# Side-chain replacements in an antibody Fv modelled against a bacterial sigma-70 family factor

## The target and its site

The target was a sigma-70 family RNA polymerase sigma factor from Sphingobacteriaceae; the sequence shown may be a single domain of it. Sigma factors guide bacterial RNA polymerase to promoters.

Target sequence: MSERTKEELLFKKHYKSLCHFAWGMTSDMLAAEDVVSDAFLVYFNQKDRISEDETAIKNFLYSTVRFSCYNLARQRKIVNRYWEKNGYLDRYDSEIENNIIRSEVLAEILSIVATLPNACQQVFRKGYLEGLSNAEIAEEMGIRVNTVKTQKQRGMQVLIQKLNPEFLALFIFFIKN

The binder was an antibody Fv with a heavy chain (HC) and a light chain (LC), each numbered sequentially from its first residue.

Starting design, HC and LC: VH: QVQLVQSGGGLVKPGGSLRLSCAASGFTFSKYAMSWIRQAPGKGLEWVSDIKSSGDKTEYADFVKGRLTISRDNVKNSMYLHMNSLRVEDTAVYYCARLNLYFDVWGQGTLVTVSA VL: EIVMTQSPGTLSLSPGETATLSCRASQMEHEILLAWYQQRRGQAPRLLIYGMFNRYTDTPDRFRGSGSGTDFILTISRLEPEDFAVYYCQYPYGSSLTFGQGTKLEIK

This is the structural model for those sequences.
């Protein structure tokens, strides 16, 4: 396998989950994508000094993204649910690990949901990424609350069929808590 | 336990030679770059050399000038510092360290004393 | 070539106080590359903070890293007796892995 192909696999493996992790911190997907792209550039420039262990590579990418998002949030005084819950200071390692797992689960969910009509995708993003209630989603989208519920049910049926059962269990755990 | 255990060192006259050893355990040694860092008595930390996980790429601080050579044996999970043409200013505690962008695991240190 | 400058050289405080240690890089490739190390008397250094504010394994939560640009801060709240040690910042640049000269945190 060529070095270029290995780099492409690393990028494809982590890009979406890193973007969702960054988006939770920035509330701006374009900024999140820029931060994630920069993290990969740093990795490739420093790879001779980074362990080839997959866990070590993953930890580096998430730490780099977390740092960049933290700086951006402080510099721009970003206020969102992530920073209200976690603060601008560092957290326990288990809290960071849970946020990484959540981001990986959500990335796979949104990849599956991307095959559905745009309204269903928006309901999933607003409900599960942004943490909005059904009433808040309905207000923002200009639709009825029952329509929001129907769209969530439609997406859930697709997830039950296509999502890895372990990730489905984790997703149900995360939305319950 | 992730561990680096150092050996070698001692007293040597100027112009002499030594070999320092660093034995790794508790992790997949061949997946990590490794480094030597030194500390002269009462002084700060000074980076000496790096070696890539495969052993095929090395970097040295400018003061080394070919006198010190880093090597590794991934079968024996060991790293070495071959020291030649030693000078009094090379007197220091030498640490081996695991490099994962940062020095996240350190050996206990080995004293090298160079004096007439 | 990069120069890492730490200040103060020596900081004298009592247990329970808060220490603030500064590190400045003469230039910077990426802020994530900064690390802080602790060296207690007679011991090897150990990694405390990596990526500016991430605590390494077993680093107490009273240790906090921060900074922006080329200016970095290590803050140690509620100083414990074991925290009186020498602290080094470190930053890789190009082929070089440069340390600051150290800040000695000593008991008053």
């Amino acid at each position: 396998m060529s070095e270029r192909t290995k780099e492409e696999l690393l990028f494809k493996k982590h890009y979406k989950s890193l973007c969702h992790f960054a988006w939770g911190m920035t509330s701006d997907m374009l900024a999140a994508e820029d931060v994630v792209s920069d993290a990969f550039l740093v990795y490739f420039n420093q790879k001779d000094r980074i362990s080839e262990d997959e866990t070590a590579i993953k930890n580096f990418l998430y730490s780099t993204v977390r740092f960049s998002c933290y700086n951006l949030a402080r510099q721009r005084k970003i206020v969102n649910r992530y920073w209200e819950k976690n603060g601008y200071l560092d957290r326990y390692d288990s809290e960071i690990e849970n946020n990484i797992i959540r981001s990986e689960v959500l990335a796979e969910i949104l990849s599956i949901v991307a095959t559905l009509p745009n309204a269903c995708q928006q309901v999933f993003r607003k409900g599960y990424l942004e943490g909005l209630s059904n009433a808040e989603i309905a207000e923002e989208m200009g639709i009825r609350v029952n329509t929001v519920k129907t769209q969530k049910q439609r997406g859930m049926q697709v997830l039950i069929q296509k999502l890895n059962p372990e990730f489905l269990a984790l997703f149900i755990f995360f939305i319950k808590n | 336990q992730v561990q680096l255990v150092q050996s070698g060192g001692g007293l040597v006259k100027p112009g002499g030679s030594l070999r320092l050893s660093c034995a790794a355990s508790g992790f997949t040694f061949s997946k990590y770059a490794m480094s030597w860092i030194r500390q002269a008595p009462g002084k700060g930390l000074e980076w000496v050399s790096d070696i890539k996980s495969s052993g095929d790429k090395t970097e040295y601080a400018d003061f080394v000038k070919g006198r010190l050579t880093i090597s590794r044996d991934n079968v024996k999970n060991s790293m070495y510092l071959h020291m030649n043409s030693l000078r009094v200013e090379d007197t220091a505690v030498y640490y081996c360290a695991r490099l994962n962008l940062y020095f996240d695991v350190w050996g206990q240190g080995t004293l090298v004393t160079v004096s007439a | 070539e990069i120069v890492m400058t730490q200040s103060p050289g020596t900081l004298s405080l009592s247990p329970g106080e808060t220490a603030t240690l500064s590190c400045r890089a003469s230039q910077m490739e990426h802020e994530i590359l900064l690390a802080w190390y602790q060296q207690r008397r007679g011991q090897a250094p150990r990694l405390l903070i990596y990526g500016m504010f991430n605590r390494y394994t077993d680093t107490p939560d009273r240790f906090r890293g921060s900074g922006s640009g080329t200016d970095f801060i290590l803050t140690i709240s509620r100083l414990e007796p074991e925290d009186f040690a020498v602290y080094y910042c470190q930053y890789p640049y190009g082929s070089s892995l440069t340390f600051g000269q150290g800040t000695k945190l000593e008991i008053k």

All structures and binding effects described here were computed with a model, and none was measured.

The modelled site joined two surfaces. One was a polar loop, Asp48 to Asp53, in which Arg49 and Ile50 interrupted a run of acidic and serine residues. The other was helical, with Val42, Phe60, Phe67 and Tyr70 offering nonpolar surface and Arg66 a positive charge. HC lay mainly over the loop and LC mainly over the helices. Each mutant below was compared with the parent, meaning the best-ranked design at that point.

## Light-chain CDR1 over the helices

The first mutant carried one replacement, LC leucine 33 to alanine. In the starting design, Leu33 sat in CDR1 and made only marginal contact with target Val42. The replacement was predicted to boost binding, and it was carried forward into a new parent. Ala33 packed against target Phe67, while neighboring LC Ile32 moved from Thr64 and Phe67 to Val42. The smaller side chain may have let the loop settle differently, though this is an inference.

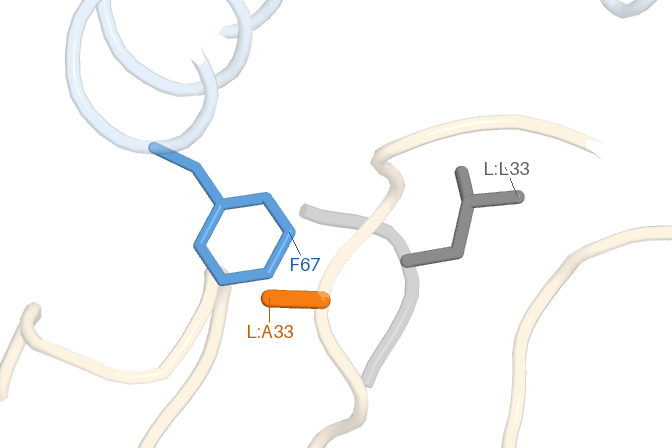
LC leucine 33 to alanine near target Phe67, with the old side chain gray, the new one orange and the target blue; the old binder is laid onto the new pose. Dashes in these pictures mark polar contacts in a single prediction; some don't hold up in repeat predictions, and the text doesn't count them.

## Heavy-chain CDR2 and CDR3 around Arg49

The next mutant tested HC leucine 99 to isoleucine. Leu99, in CDR3, packed on target Arg49. The change left predicted binding essentially level, so the parent stood. Ile99 kept the Arg49 contact, as might be expected of a nonpolar side chain of the same size, although several backbone hydrogen bonds nearby were lost.

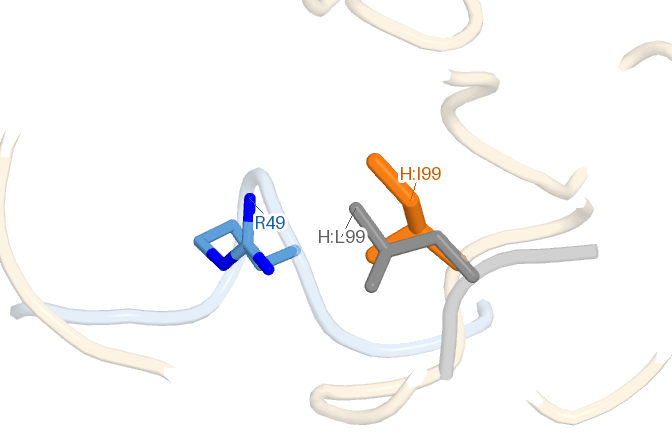
HC leucine 99 to isoleucine beside target Arg49.

Two replacements followed together: HC asparagine 100 to tryptophan and LC methionine 52 to phenylalanine. The Asn100 side chain hydrogen-bonded to the backbone of target Ser51, and Met52 packed on Phe67 and Tyr70. The pair was predicted to diminish binding severely, and the parent was kept. Phe52 held the same two aromatic residues, but Trp100 left Ser51 for Ala56 and Asn59. Its bulk may have been hard to fit where Asn100 had been, but the pairing leaves the blame unassigned.

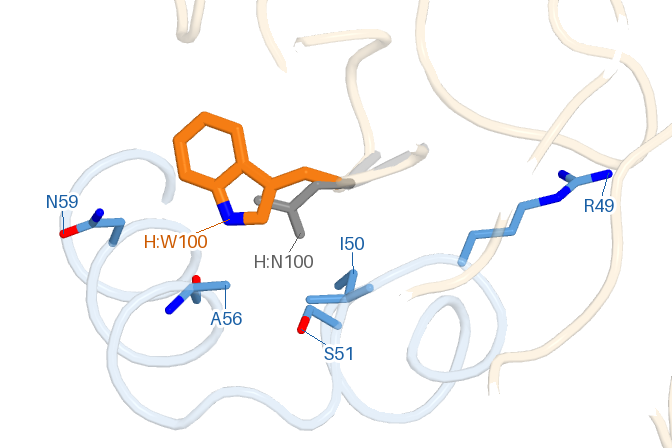
HC asparagine 100 to tryptophan among target Arg49, Ile50, Ser51, Ala56 and Asn59.

Another mutant joined HC aspartate 50 to valine with HC leucine 101 to glycine. Asp50 formed a salt bridge with target Arg49; Leu101 packed on Ile50 and Phe60 while its backbone paired with Arg49. Binding was predicted to be greatly diminished, and the parent stayed. Neither new residue could be placed reliably against the target. Together the changes removed a charge partner and a nonpolar side chain, a plausible cause that cannot be divided between them.

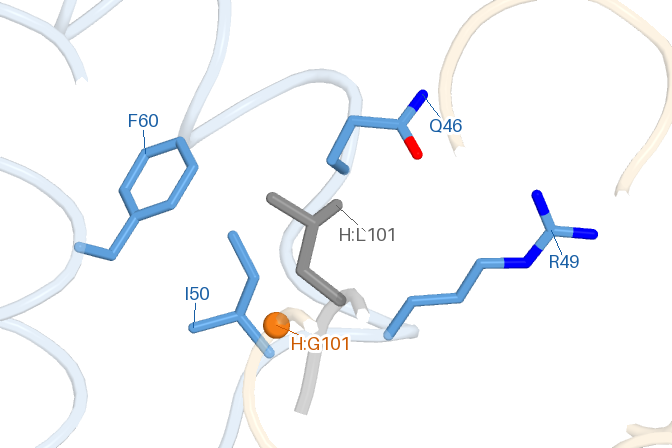
HC leucine 101 to glycine near target Gln46, Arg49, Ile50 and Phe60, with the mutant laid onto the earlier design's pose.

## Light-chain CDR2 and CDR3

HC glutamate 59 to serine was then combined with LC phenylalanine 53 to glutamate. Glu59 made little contact with target Arg49, whereas Phe53 packed on Arg66, Phe67 and Tyr70. This mutant was predicted to diminish binding, and the parent was retained. Ser59 was as peripheral as Glu59. Glu53 still lay against Phe67 and Tyr70 but lost Arg66; a charged side chain probably suits that aromatic surface poorly, though the two changes were not separated.

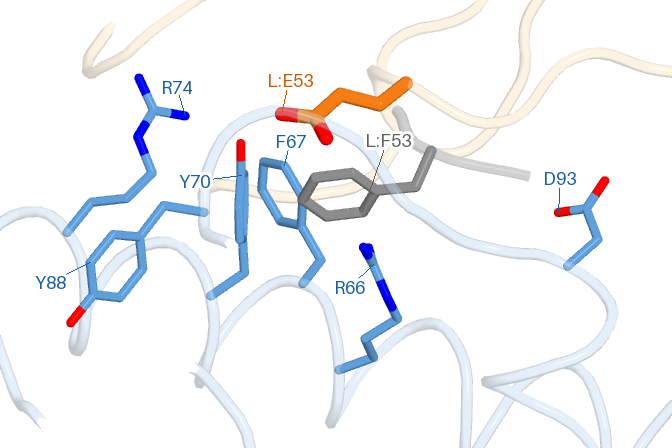
LC phenylalanine 53 to glutamate near target Arg66, Phe67, Tyr70, Arg74, Tyr88 and Asp93.

In CDR3, LC glycine 94 was replaced with leucine. The backbone of Gly94 hydrogen-bonded to target Arg49. Predicted binding was practically unchanged, and the parent remained. Leu94 kept no stable contact, and the neighboring backbone bond from LC Ser95 disappeared too. The contacts do not explain why these losses carried no visible cost.

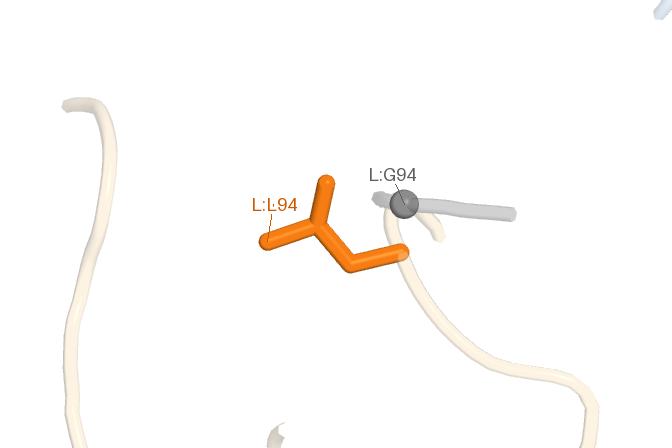
LC glycine 94 to leucine, with no target residue close enough to be drawn.

## Heavy-chain CDR1 and its neighbors over the acidic loop

The next mutant paired HC tyrosine 32 to tryptophan with LC asparagine 54 to glutamate. Tyr32 packed on target Ser51, and Asn54 hydrogen-bonded to Ser63 and Arg66. The combination was predicted to boost binding, and both replacements entered the new parent. Trp32 reached Asp53 and Ala56 as well as Ser51, while Glu54 formed a salt bridge with Arg66. Greater aromatic surface and opposite charge are both reasonable explanations, but their shares were unresolved.

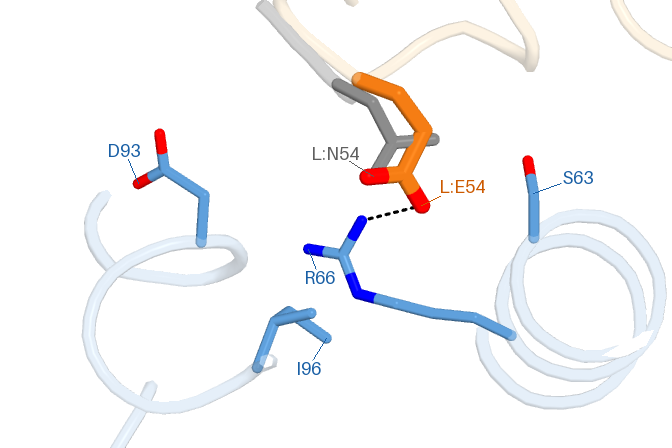
LC asparagine 54 to glutamate near target Ser63, Arg66, Asp93 and Ile96.

HC asparagine 100 to glycine was joined to LC glycine 51 to asparagine. Asn100 still bonded to the Ser51 backbone and packed on that residue; Gly51 sat at the margin of Ser63 and Phe67. The mutant was predicted to weaken binding drastically, so the parent was unchanged. Neither new residue had a dependable position. Glycine has no side chain with which to replace the Ser51 hydrogen bond, which may account for part of the loss.

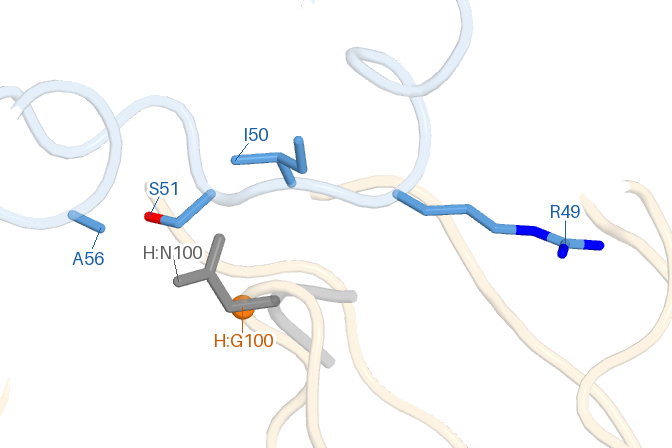
HC asparagine 100 to glycine near target Arg49, Ile50, Ser51 and Ala56.

HC serine 53 to histidine came with LC leucine 97 to tryptophan. Ser53 hydrogen-bonded to target Glu52, and Leu97 packed on Arg49. Binding was predicted to hold steady, and the parent stayed in place. His53 packed on Glu52 instead of bonding to it, and Trp97 retained Arg49. Both positions apparently accepted a larger ring, at least in combination.

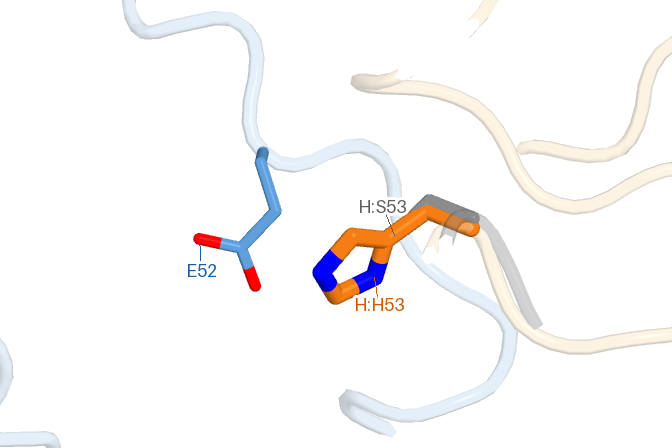
HC serine 53 to histidine beside target Glu52.

HC tryptophan 32 was then changed alone, to threonine. In the parent, Trp32 packed on target Ser51, Asp53 and Ala56. The replacement was predicted to diminish binding, and Trp32 was kept. Thr32 only grazed Ser51. The loss of a broad aromatic side chain is the likely reason.

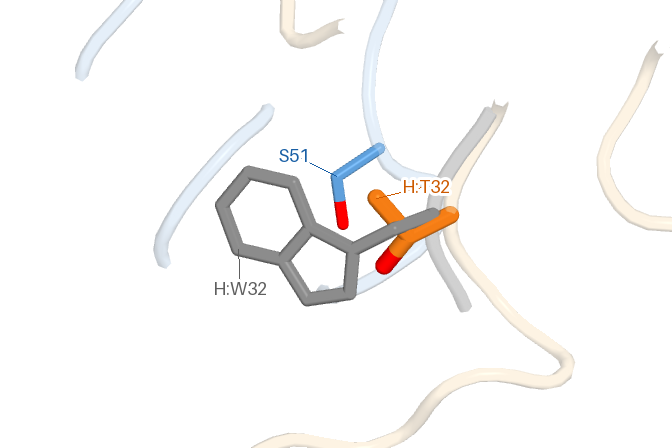
HC tryptophan 32 to threonine near target Ser51, with the old binder laid onto the new pose.

## Both chains from Phe67 to the acidic loop

One mutant combined LC alanine 33 to methionine with LC phenylalanine 53 to glutamine. Ala33 packed on target Phe67; Phe53 covered Arg66, Phe67, Tyr70 and Tyr92. Predicted binding barely moved, and the parent was kept. Met33 merely brushed Thr64, and the Gln53 backbone hydrogen-bonded to Arg91. Uncharged glutamine may be easier to accommodate here than glutamate, but opposing effects of the two changes could also have cancelled.

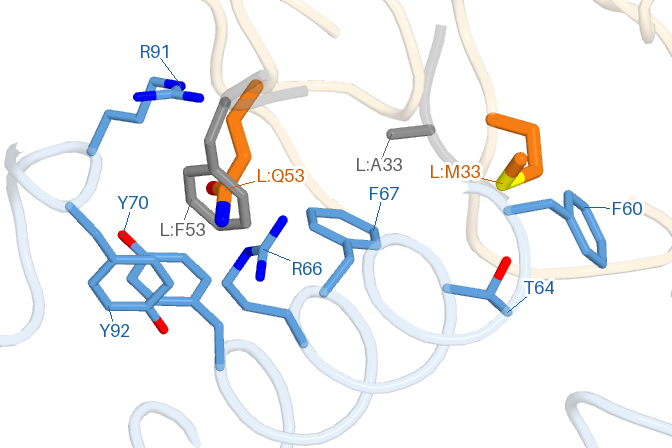
LC phenylalanine 53 to glutamine and LC alanine 33 to methionine near target Phe60, Thr64, Arg66, Phe67, Tyr70, Arg91 and Tyr92.

HC serine 53 to aspartate was paired with HC asparagine 100 to threonine. Ser53 hydrogen-bonded to target Glu52, and Asn100 to the Ser51 backbone. The mutant was predicted to diminish binding and was set aside. Asp53 placed a negative charge near Glu52, a likely source of repulsion. Thr100 preserved the hydrogen bond but not the packing on Ser51, so either change may have contributed.

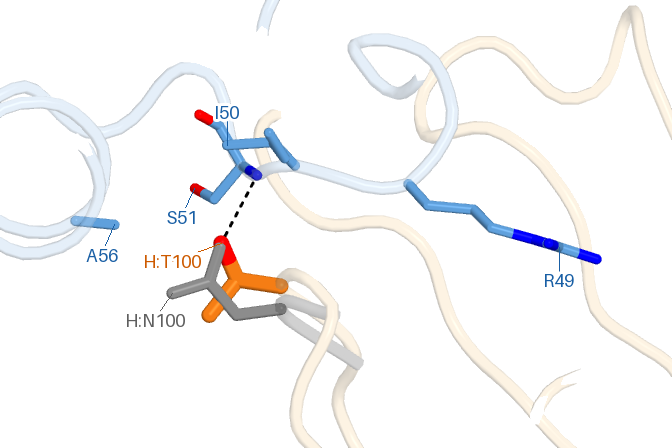
HC asparagine 100 to threonine near target Arg49, Ile50, Ser51 and Ala56.

LC tyrosine 93 to arginine accompanied LC leucine 97 to tyrosine. Tyr93 packed on target Gln46 and Leu97 on Arg49. There was no appreciable predicted change, and the parent stood. Arg93 hovered at the edge of Gln46 and Arg49, while Tyr97 packed on Arg49 and added a hydrogen bond. That gain may have offset contacts lost elsewhere.

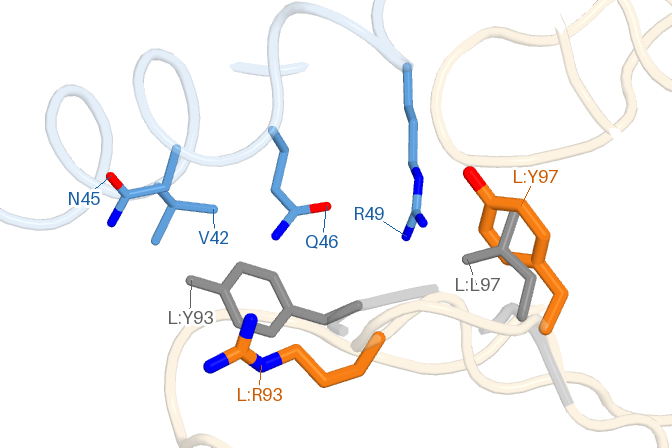
LC tyrosine 93 to arginine and LC leucine 97 to tyrosine near target Val42, Asn45, Gln46 and Arg49.

HC aspartate 50 to asparagine was tested with LC glutamate 31 to isoleucine. Asp50 held its salt bridge with target Arg49, and Glu31 packed on Phe67. Predicted binding stayed about equal, and neither replacement was adopted. Asn50 hardly met Arg49, but HC Glu59 formed a salt bridge with it, and Ile31 packed on Asp38, Val42 and Ser68. These new contacts may have compensated for the lost charge pair.

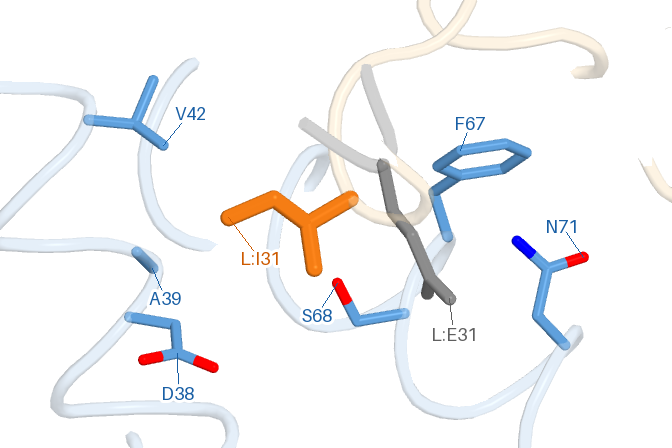
LC glutamate 31 to isoleucine near target Asp38, Ala39, Val42, Phe67, Ser68 and Asn71.

LC arginine 55 to lysine was made alone. Arg55 had only peripheral contact with target Tyr92 and Asp93. Binding was predicted to remain much the same, leaving the parent intact. Lys55 was equally marginal at Tyr92, consistent with a conservative change that kept the positive charge.

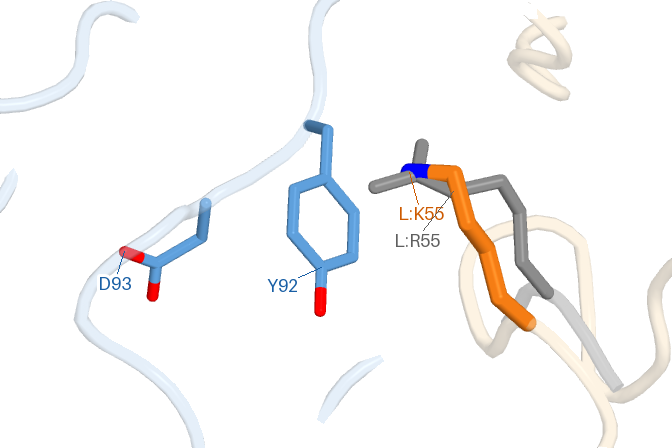
LC arginine 55 to lysine near target Tyr92 and Asp93.

## Heavy-chain core at Arg49 and Ile50

HC leucine 99 to aspartate was combined with LC leucine 97 to tryptophan. Both leucines packed on target Arg49. The pair was predicted to diminish binding, and the parent was retained. Asp99 gained a salt bridge with Arg49, yet Trp97 lost steady contact. The new charge pair evidently did not repay what was lost in the model, though the cost cannot be assigned to one residue.

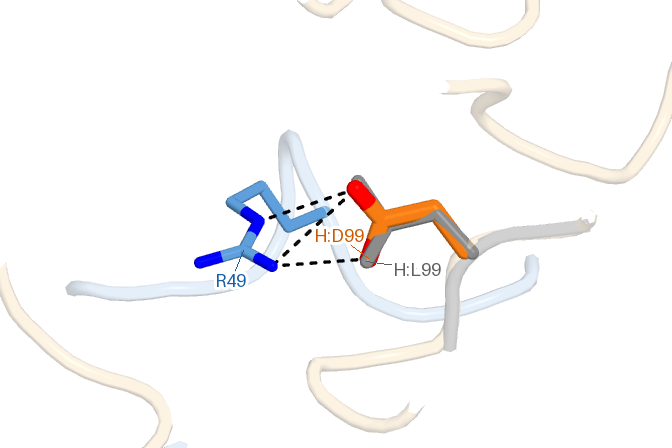
HC leucine 99 to aspartate beside target Arg49.

HC alanine 33 to proline was joined to HC leucine 101 to phenylalanine. Ala33 packed on target Arg49; Leu101 packed on Gln46, Ile50 and Phe60, with its backbone paired to Arg49. The mutant was predicted to boost binding, and both replacements were carried forward. Pro33 extended its packing to Ile50, while Phe101 kept every contact of Leu101. The larger aromatic side chain may fill the nonpolar patch better, but the two contributions were not isolated.

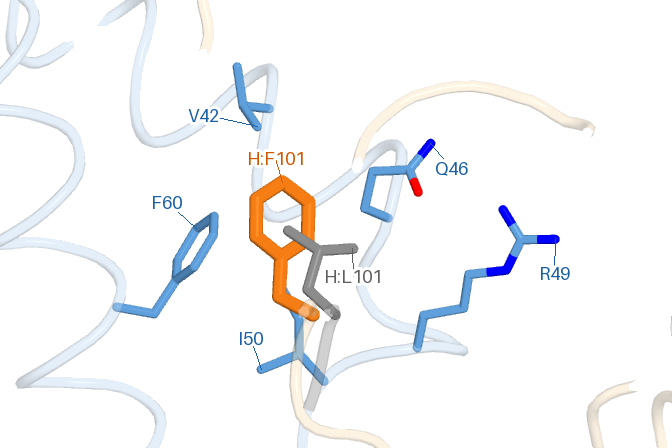
HC leucine 101 to phenylalanine near target Val42, Gln46, Arg49, Ile50 and Phe60.

## The complete design

That mutant was the best overall, and was predicted to bind far more strongly than the starting design. It carried HC Trp32, Pro33 and Phe101, and LC Ala33 and Glu54.

Best design, HC and LC: VH: QVQLVQSGGGLVKPGGSLRLSCAASGFTFSKWPMSWIRQAPGKGLEWVSDIKSSGDKTEYADFVKGRLTISRDNVKNSMYLHMNSLRVEDTAVYYCARLNFYFDVWGQGTLVTVSA VL: EIVMTQSPGTLSLSPGETATLSCRASQMEHEIALAWYQQRRGQAPRLLIYGMFERYTDTPDRFRGSGSGTDFILTISRLEPEDFAVYYCQYPYGSSLTFGQGTKLEIK

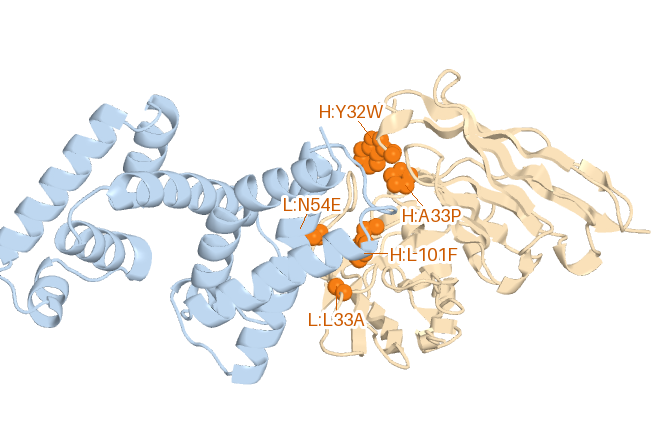
The whole final complex, with the target pale blue, the binder pale orange and the side chains that differ from the start shown as orange spheres.

## What this site asks of a binder

The predictions favored a broad aromatic side chain at HC 32, over Ser51 and Asp53; tryptophan outranked threonine in a direct test. At HC 101 they favored a large nonpolar residue against Ile50 and Phe60: phenylalanine appeared in a gain and glycine in a severe loss, each with a partner change. HC 100 was best left as asparagine, since tryptophan, glycine and threonine all accompanied losses, even when threonine kept the hydrogen bond to Ser51.

Around Arg49, nonpolar HC 99 appeared safer than aspartate, despite the salt bridge aspartate gained. An acid at HC 50 paired well with Arg49 but was not shown to be essential, because asparagine was tolerated alongside another change. Near the acidic loop, HC Lys52 and Lys57 made salt bridges with Asp48 and were never varied, whereas added negative charge at HC 53, facing Glu52, was best avoided.

On the helices, alanine outranked leucine at LC 33, and glutamate at LC 54 offered a charge match for Arg66, though its own effect was not isolated. LC 53 favored an uncharged side chain, with phenylalanine covering the most surface and glutamate a doubtful choice. LC 55 and 94 tolerated the single replacements tried, and LC 31, 93 and 97 also appeared permissive, though they were tested only in pairs.